Client: The target is a cupin domain-containing protein from Paracoccaceae, possibly just one domain of it: MTDPVHIPAGSPDLRRWNDRRHGRVRYRLLVDADFGPSRGLTQGTVEFAPGDRENRHRHPDHSETVHVLDGHGEAELPGRTLPLAPGDTVFVPAGTPHAWSAPEGAMRLLFTFPADRLGEVTYDFEEDG

The starting nanobody is: QVQLVESGGGSVQAGGSLRLSCAASGSTRGIVTMGWFRQAPGKEREGVAALRIYRGTTYYANSVKGRFTVSLDNAKNTVYLQMNSLKPEDTALYYCAAQEFKIAHLLKEGDYKYWGQGTQVTVSA

A model of the two together, with the target as the first chain:
Amino acid sequence: MTDPVHIPAGSPDLRRWNDRRHGRVRYRLLVDADFGPSRGLTQGTVEFAPGDRENRHRHPDHSETVHVLDGHGEAELPGRTLPLAPGDTVFVPAGTPHAWSAPEGAMRLLFTFPADRLGEVTYDFEEDG
Amino acid sequence: QVQLVESGGGSVQAGGSLRLSCAASGSTRGIVTMGWFRQAPGKEREGVAALRIYRGTTYYANSVKGRFTVSLDNAKNTVYLQMNSLKPEDTALYYCAAQEFKIAHLLKEGDYKYWGQGTQVTVSA
Repeated sequence: MTDPVHIPAGSPDLRRWNDRRHGRVRYRLLVDADFGPSRGLTQGTVEFAPGDRENRHRHPDHSETVHVLDGHGEAELPGRTLPLAPGDTVFVPAGTPHAWSAPEGAMRLLFTFPADRLGEVTYDFEEDG
Repeated sequence: QVQLVESGGGSVQAGGSLRLSCAASGSTRGIVTMGWFRQAPGKEREGVAALRIYRGTTYYANSVKGRFTVSLDNAKNTVYLQMNSLKPEDTALYYCAAQEFKIAHLLKEGDYKYWGQGTQVTVSA
């Protein structure tokens, strides 16, 4: 057995996706096999400044949960746009196209994947939107 | 933040072999996908071969399958493209590309973030 790991708030490095495919967001990896003893759990936070967006994509091999830690934004799901508020949870089945955005305000999300590490989660940008 | 440098290009007669190298430096720890692309004069850039680092899965364009092999040396952060049975049609500028997440369509250039400057391969009849 491995020991429990405590990850203090703000301690993981803030990383940035800012590219044409992924969009513009900042994130921290909290639980990930690259940084700790995790197996089957990947968890991190993602931050949206006003106007930031994680562009439409799907994860063919993994479901995802997203919990709104604070702020407000939107989930773009098949057939609808869902407003997000603090305390909300969204379950995204594997293969479901989705996007996350904060068009007017800021938002911070907790994401979780049933994978060892984020690098094993597939992103598919088929441009269906 | 990530720099890719290709090497190993040159001139060779048809039927010959070359091995290209792509050395990655900088913040490479997040790179999980690497690929090779090529652009012949007057043509659009096309995917040739790709590799997913964690599982070692490889993918090839039909035009090079059976002749080209992509491989990885994790200790050196270097991806290789072994090109055998070269044809004049393989003449092109070859680019290495990389991405920080696992992409679904490994030969789609639009899904790659980092690019090298290219190395020329010329195959004479």

Consultant: The structures and binding effects here all come from computation, so they are plausible estimates rather than measurements.

Client: Numbering sequentially along each chain, the first design mutates the nanobody with Arg52→Lys, Tyr54→Arg, Phe101→Asn and Gly110→Ala. What happens?

Consultant: In CDR2, Arg52 has no lasting contact, while Tyr54 hydrogen-bonds to the target's Asp34 and rests against Arg117, Gly119 and Glu120. In CDR3, Phe101 lies against the target's His22, Tyr123 and Phe125, and Gly110's backbone bonds to Arg21. The design is predicted to bind far worse, with no reliable placement on the target. No single mutation can be blamed.

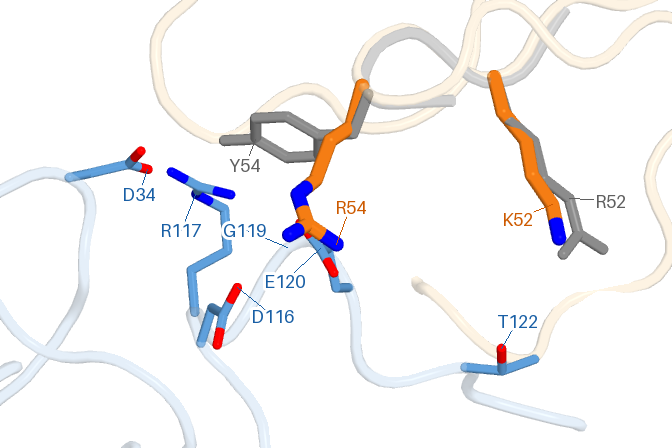
Tyr54→Arg and Arg52→Lys are overlaid on the earlier pose near the target's Asp34, Arg117 and Glu120, with old side chains gray, new ones orange and target residues blue. Dashes in these pictures mark polar contacts in a single prediction; the text follows the consensus of the predictions, so the two can differ.

Client: What about Phe101→Leu alone, in that same aromatic patch?

Consultant: Predicted binding is far better, and this becomes the working design. Leucine keeps the target's His22, Tyr123 and Phe125 and adds Trp17, although the nanobody's Arg55 loses its salt bridge to Glu120. A smaller, branched side chain probably fits among these rings more easily.

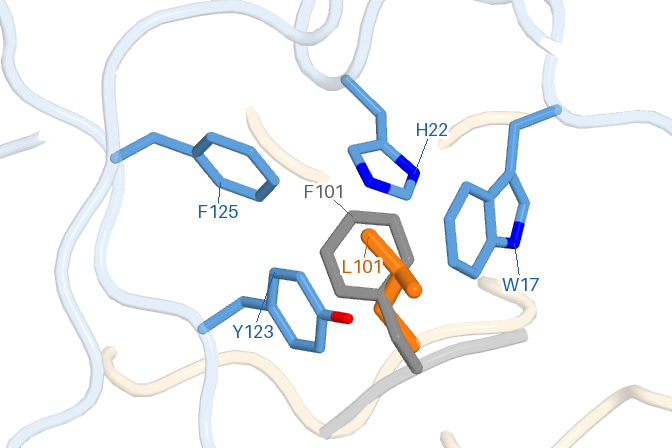
Phe101→Leu is shown with the target's Trp17, His22, Tyr123 and Phe125.

Client: Next come Arg29→Met, Tyr54→Phe, Glu100→Lys and Gly110→Ser.

Consultant: Arg29, in CDR1, has no regular partner. Tyr54 now leans on the target's Arg117 and Glu120, Glu100 grazes Trp17, and Gly110 bonds to Arg21. This combination is predicted to bind far worse. Its position on the target is too uncertain for contacts to explain why.

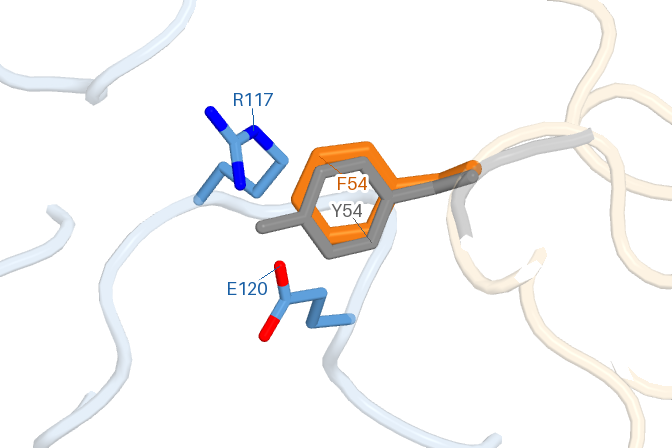
Tyr54→Phe is overlaid on the earlier pose beside the target's Arg117 and Glu120.

Client: And Arg55→Tyr with Leu101→Tyr?

Consultant: Arg55 has no steady partner, and Leu101 sits among the target's aromatic rings. The pair is predicted to bind much worse, and no dependable complex emerges. Restoring a ring at 101 may crowd the patch, but that mutation isn't isolated.

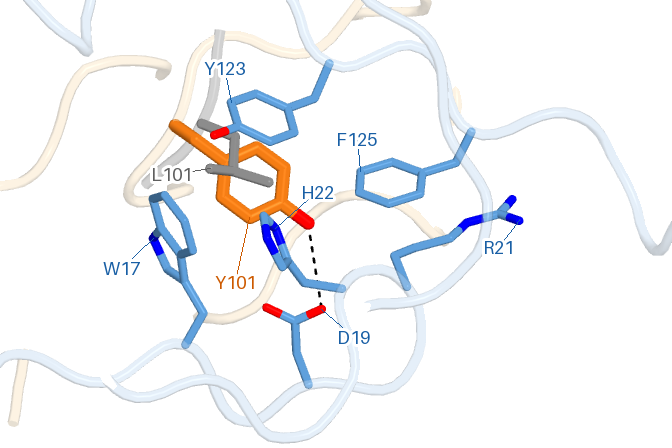
Leu101→Tyr appears with the target's Trp17, His22, Tyr123 and Phe125.

Client: How about Arg55→Ile with Lys113→Glu?

Consultant: Arg55 is still free, while Lys113, in CDR3, rests on the target's Asp19. Predicted binding is far worse, without a trustworthy pose. Both mutations remove positive charge near acidic target residues, which might matter.

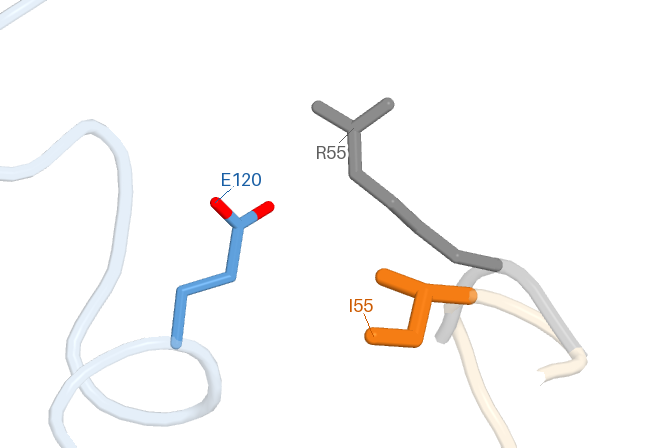
Arg55→Ile is overlaid on the earlier pose near the target's Glu120.

Client: Suppose Lys113→Glu is paired with Tyr54→Lys instead.

Consultant: That replaces the residues touching the target's Asp19 and its Arg117 and Glu120, respectively. The design is predicted to bind worse. Glu113 meets the target's Asn18 and Asp19, and Lys54 lies near Arg117. Each new residue faces a like charge, so repulsion is a plausible cause.

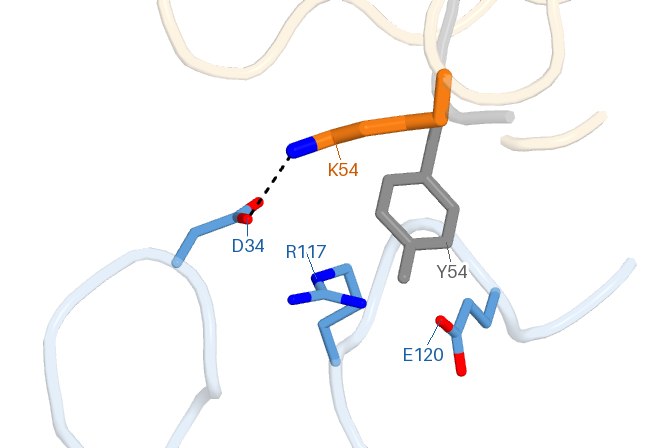
Tyr54→Lys is shown with the target's Asp34, Arg117 and Glu120.

Client: What do Gln99→Asp, Ala104→Val, Gly110→Glu and Lys113→Arg do?

Consultant: All are in CDR3. Gln99 brushes the target's Asp19, Lys113 rests on it, and Gly110 bonds to Arg21. Ala104 pairs backbone to backbone with the target's Tyr123 and touches Asp124. Together they are predicted to bind far worse, leaving the pose unresolved. Valine could crowd the backbone pairing, though any of these mutations might be responsible.

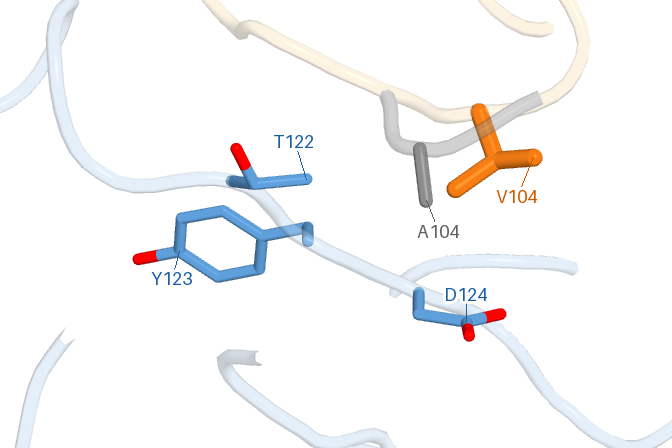
Ala104→Val is drawn beside the target's Thr122, Tyr123 and Asp124.

Client: And Tyr54→Asn with Glu100→Asp?

Consultant: These shorten the side chain lying on the target's Arg117 and Glu120 and the one skimming Trp17. The prediction is for much worse binding, with no convincing arrangement. Lost reach is one possible reason.

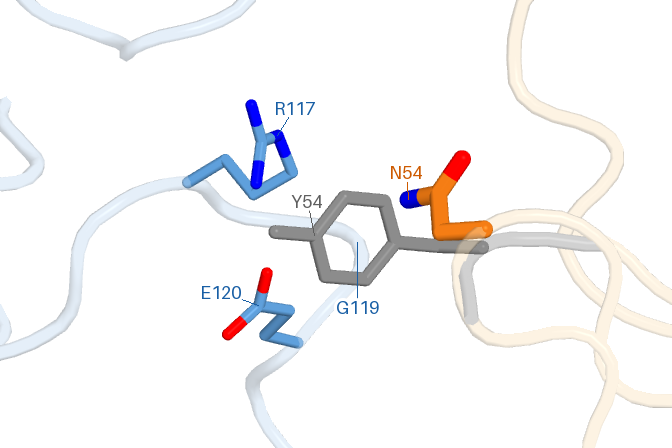
Tyr54→Asn is overlaid on the earlier pose by the target's Arg117, Gly119 and Glu120.

Client: What about Gly30→Tyr with Lys102→Asn?

Consultant: Gly30, in CDR1, makes no lasting contact. Lys102 runs along the target's Glu120, Val121 and Thr122, hydrogen-bonding to Thr122 and pairing with Tyr123's backbone. This design is predicted to bind better and becomes the working design. Asn102 keeps those contacts and adds a bond to the target's Glu120 backbone. Tyr30 settles against the target's Arg15 and Phe35, and the nanobody's Arg29 also reaches Phe35. Either the new CDR1 patch or the extra bond could account for the gain.

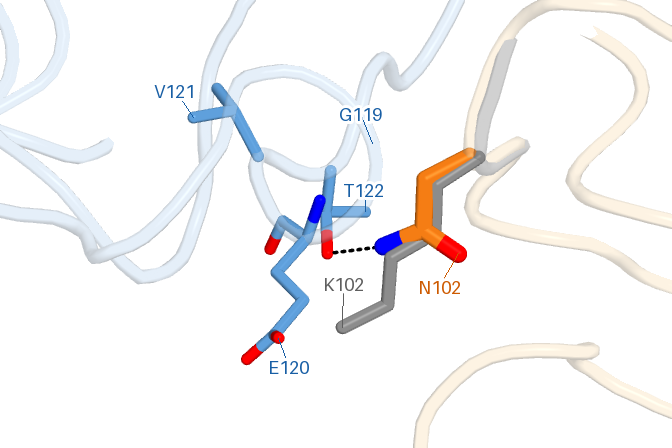
Lys102→Asn is shown along the target's Glu120, Val121 and Thr122.

Client: Then Ile103→Thr, by itself?

Consultant: Ile103 only skims the target's Thr122, Tyr123 and Phe125. The mutant is predicted to bind far worse. Threonine skims the same residues, so direct contacts don't explain it. Elsewhere, the nanobody's His105 loses the target's Asp124 and Lys113 loses Asp19, while Gln1 gains Arg15 and Glu100 gains Arg15 and Tyr27. Isoleucine may help hold CDR3 in shape.

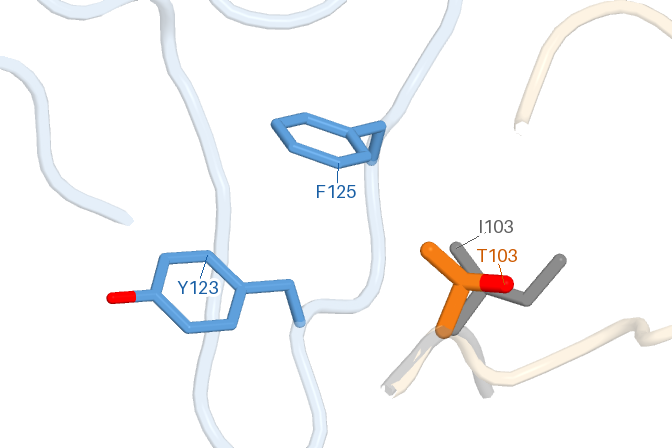
Ile103→Thr appears near the target's Tyr123 and Phe125.

Client: Does Tyr30→Phe matter?

Consultant: Tyr30 lies against the target's Arg15 and Phe35. Without its hydroxyl, the design is predicted to bind about the same. Phenylalanine keeps both contacts, suggesting the ring does the work. Tyrosine stays.

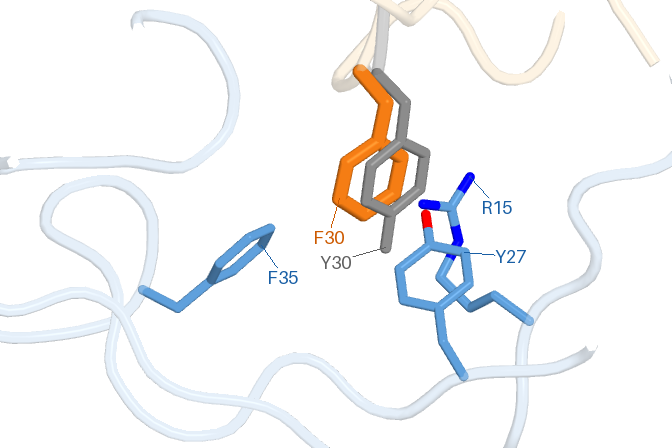
Tyr30→Phe is shown with the target's Arg15, Tyr27 and Phe35.

Client: How do His105→Asn and Gly110→Glu fare?

Consultant: In CDR3, His105 hydrogen-bonds to the target's Asp124, and Gly110's backbone to Arg21. Predicted binding is worse. Asn105 finds no steady partner, and Glu110 only brushes the target's Arg20 and Arg21. Losing those bonds may be the cost, and opposite charges nearby yield no salt bridge to compensate.

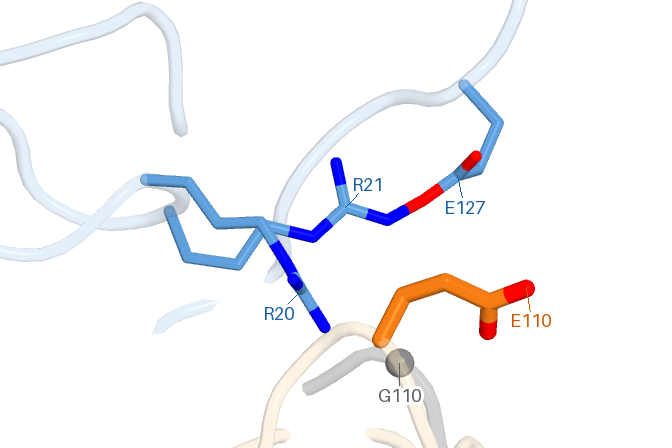
Gly110→Glu is drawn near the target's Arg20, Arg21 and Glu127.

Client: And Leu101→Ser with His105→Gly?

Consultant: Leu101 occupies the target's aromatic patch, and His105 bonds to Asp124. The pair is predicted to bind about as well as the working design, which stays. Ser101 still touches the target's Trp17, His22 and Tyr123, losing Phe125 but hydrogen-bonding to His22, which the nanobody's Gln99 now touches too. Gly105 has no lasting contact. The new interactions may offset the losses, so 101 apparently need not be hydrophobic.

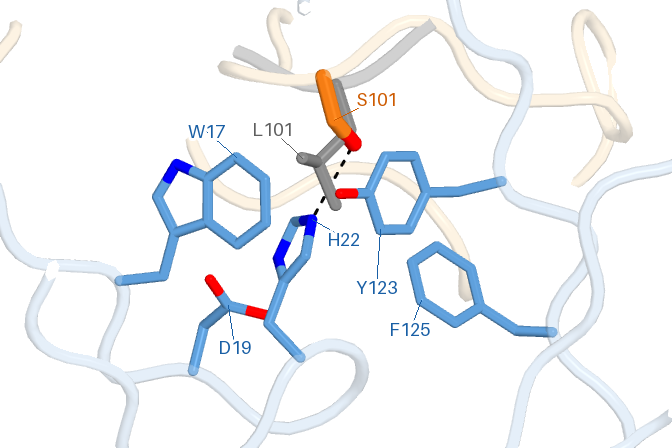
Leu101→Ser is shown among the target's Trp17, His22, Tyr123 and Phe125.

Client: What about Arg52→His, Tyr54→His, Lys108→Arg and Lys113→Gln?

Consultant: Arg52 has no partner. Tyr54 bonds to the target's Asp34 and touches Arg117, Gly119 and Glu120. In CDR3, Lys108 sits near the target's like-charged Arg21, and Lys113 on Asp19. This set is predicted to bind better and is carried forward.

Arg108 remains near the target's Arg21 but adds a salt bridge to Glu127 and a bond to Phe125's backbone. His54 keeps the target's Asp34 and Arg117, His52 stays free, and Gln113 grazes Arg16 and Trp17. The nanobody's Ser27 and Tyr30 gain bonds to the target's Arg15 and Asp13, respectively, while Leu101 loses His22. Arginine's ability to bond to several partners is an appealing explanation, but the credit can't be separated.

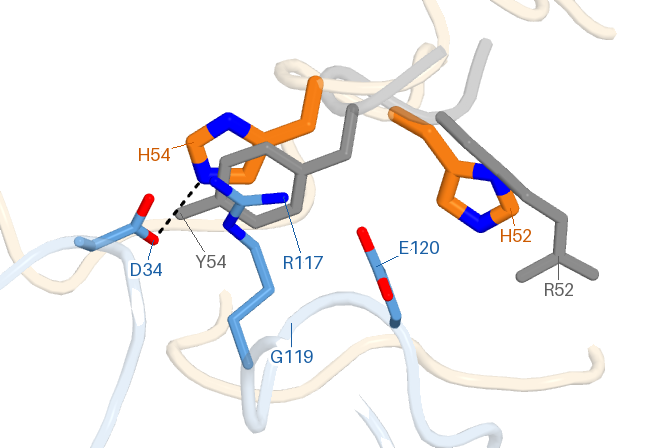
Tyr54→His and Arg52→His appear with the target's Asp34, Arg117, Gly119 and Glu120.

Client: What does Leu101→Glu do?

Consultant: Leu101 now rests on the target's Trp17, Tyr123 and Phe125. With glutamate, the design is predicted to bind far worse. Glu101 touches the target's Trp17, His22 and Tyr123, and despite some new contacts elsewhere in CDR3, the CDR1 bonds to Arg15 and Asp13 disappear. Since serine is tolerated in its paired design, the likely problem is burying a charge among rings.

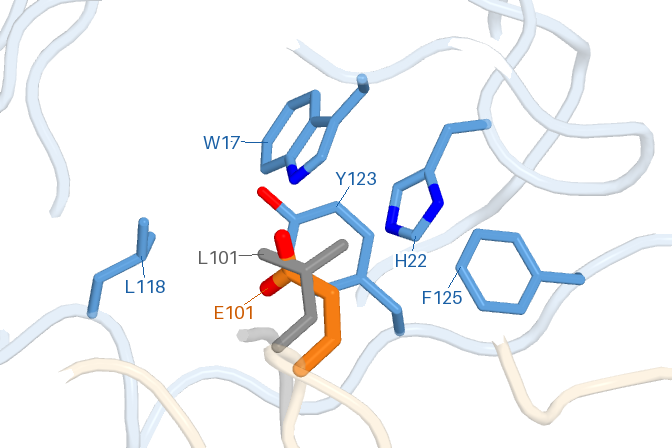
Leu101→Glu is shown with the target's Trp17, His22, Tyr123 and Phe125.

Client: And Arg108→Ile with Tyr112→Trp?

Consultant: Arg108 holds the target's Glu127 and Phe125 backbone, while Tyr112, also in CDR3, has no regular contact. The pair is predicted to bind worse. Neither new residue engages the target steadily. Losing arginine's polar bonds probably outweighs the contacts gained elsewhere, though tryptophan may contribute.

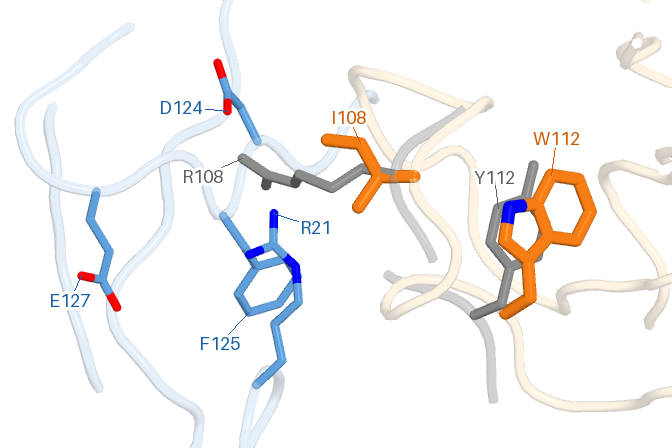
Arg108→Ile and Tyr112→Trp are drawn near the target's Arg21, Phe125 and Glu127.

Client: Which design comes out best?

Consultant: The one carrying Gly30→Tyr, Arg52→His, Tyr54→His, Phe101→Leu, Lys102→Asn, Lys108→Arg and Lys113→Gln. It has a confidently modelled interface and is predicted to bind far better than the start: QVQLVESGGGSVQAGGSLRLSCAASGSTRYIVTMGWFRQAPGKEREGVAALHIHRGTTYYANSVKGRFTVSLDNAKNTVYLQMNSLKPEDTALYYCAAQELNIAHLLREGDYQYWGQGTQVTVSA

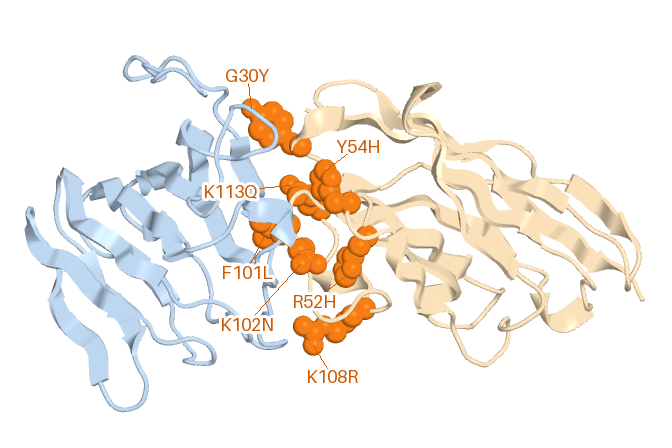
The final complex shows the target in pale blue, the nanobody in pale orange and the mutated side chains as orange spheres.

Client: So what does this target want from a binder?

Consultant: The predictions favor a CDR3 whose residues 102 and 104 pair with the backbone of the target's Tyr123, with Asn102 also bonding to Thr122 and isoleucine kept at 103. Position 101 suits a compact, uncharged side chain, such as leucine, against the target's Trp17, Tyr123 and Phe125. Around that core, they favor an aromatic ring at 30 for the target's Arg15 and Phe35, histidine or tyrosine at 54 for Asp34 and Arg117, and arginine at 108 for Glu127.

They most clearly disfavor glutamate at 101 and threonine at 103. Less certainly, because these mutations come in groups, they argue against positive charge at 54, negative charge at 113 and replacing Gly110.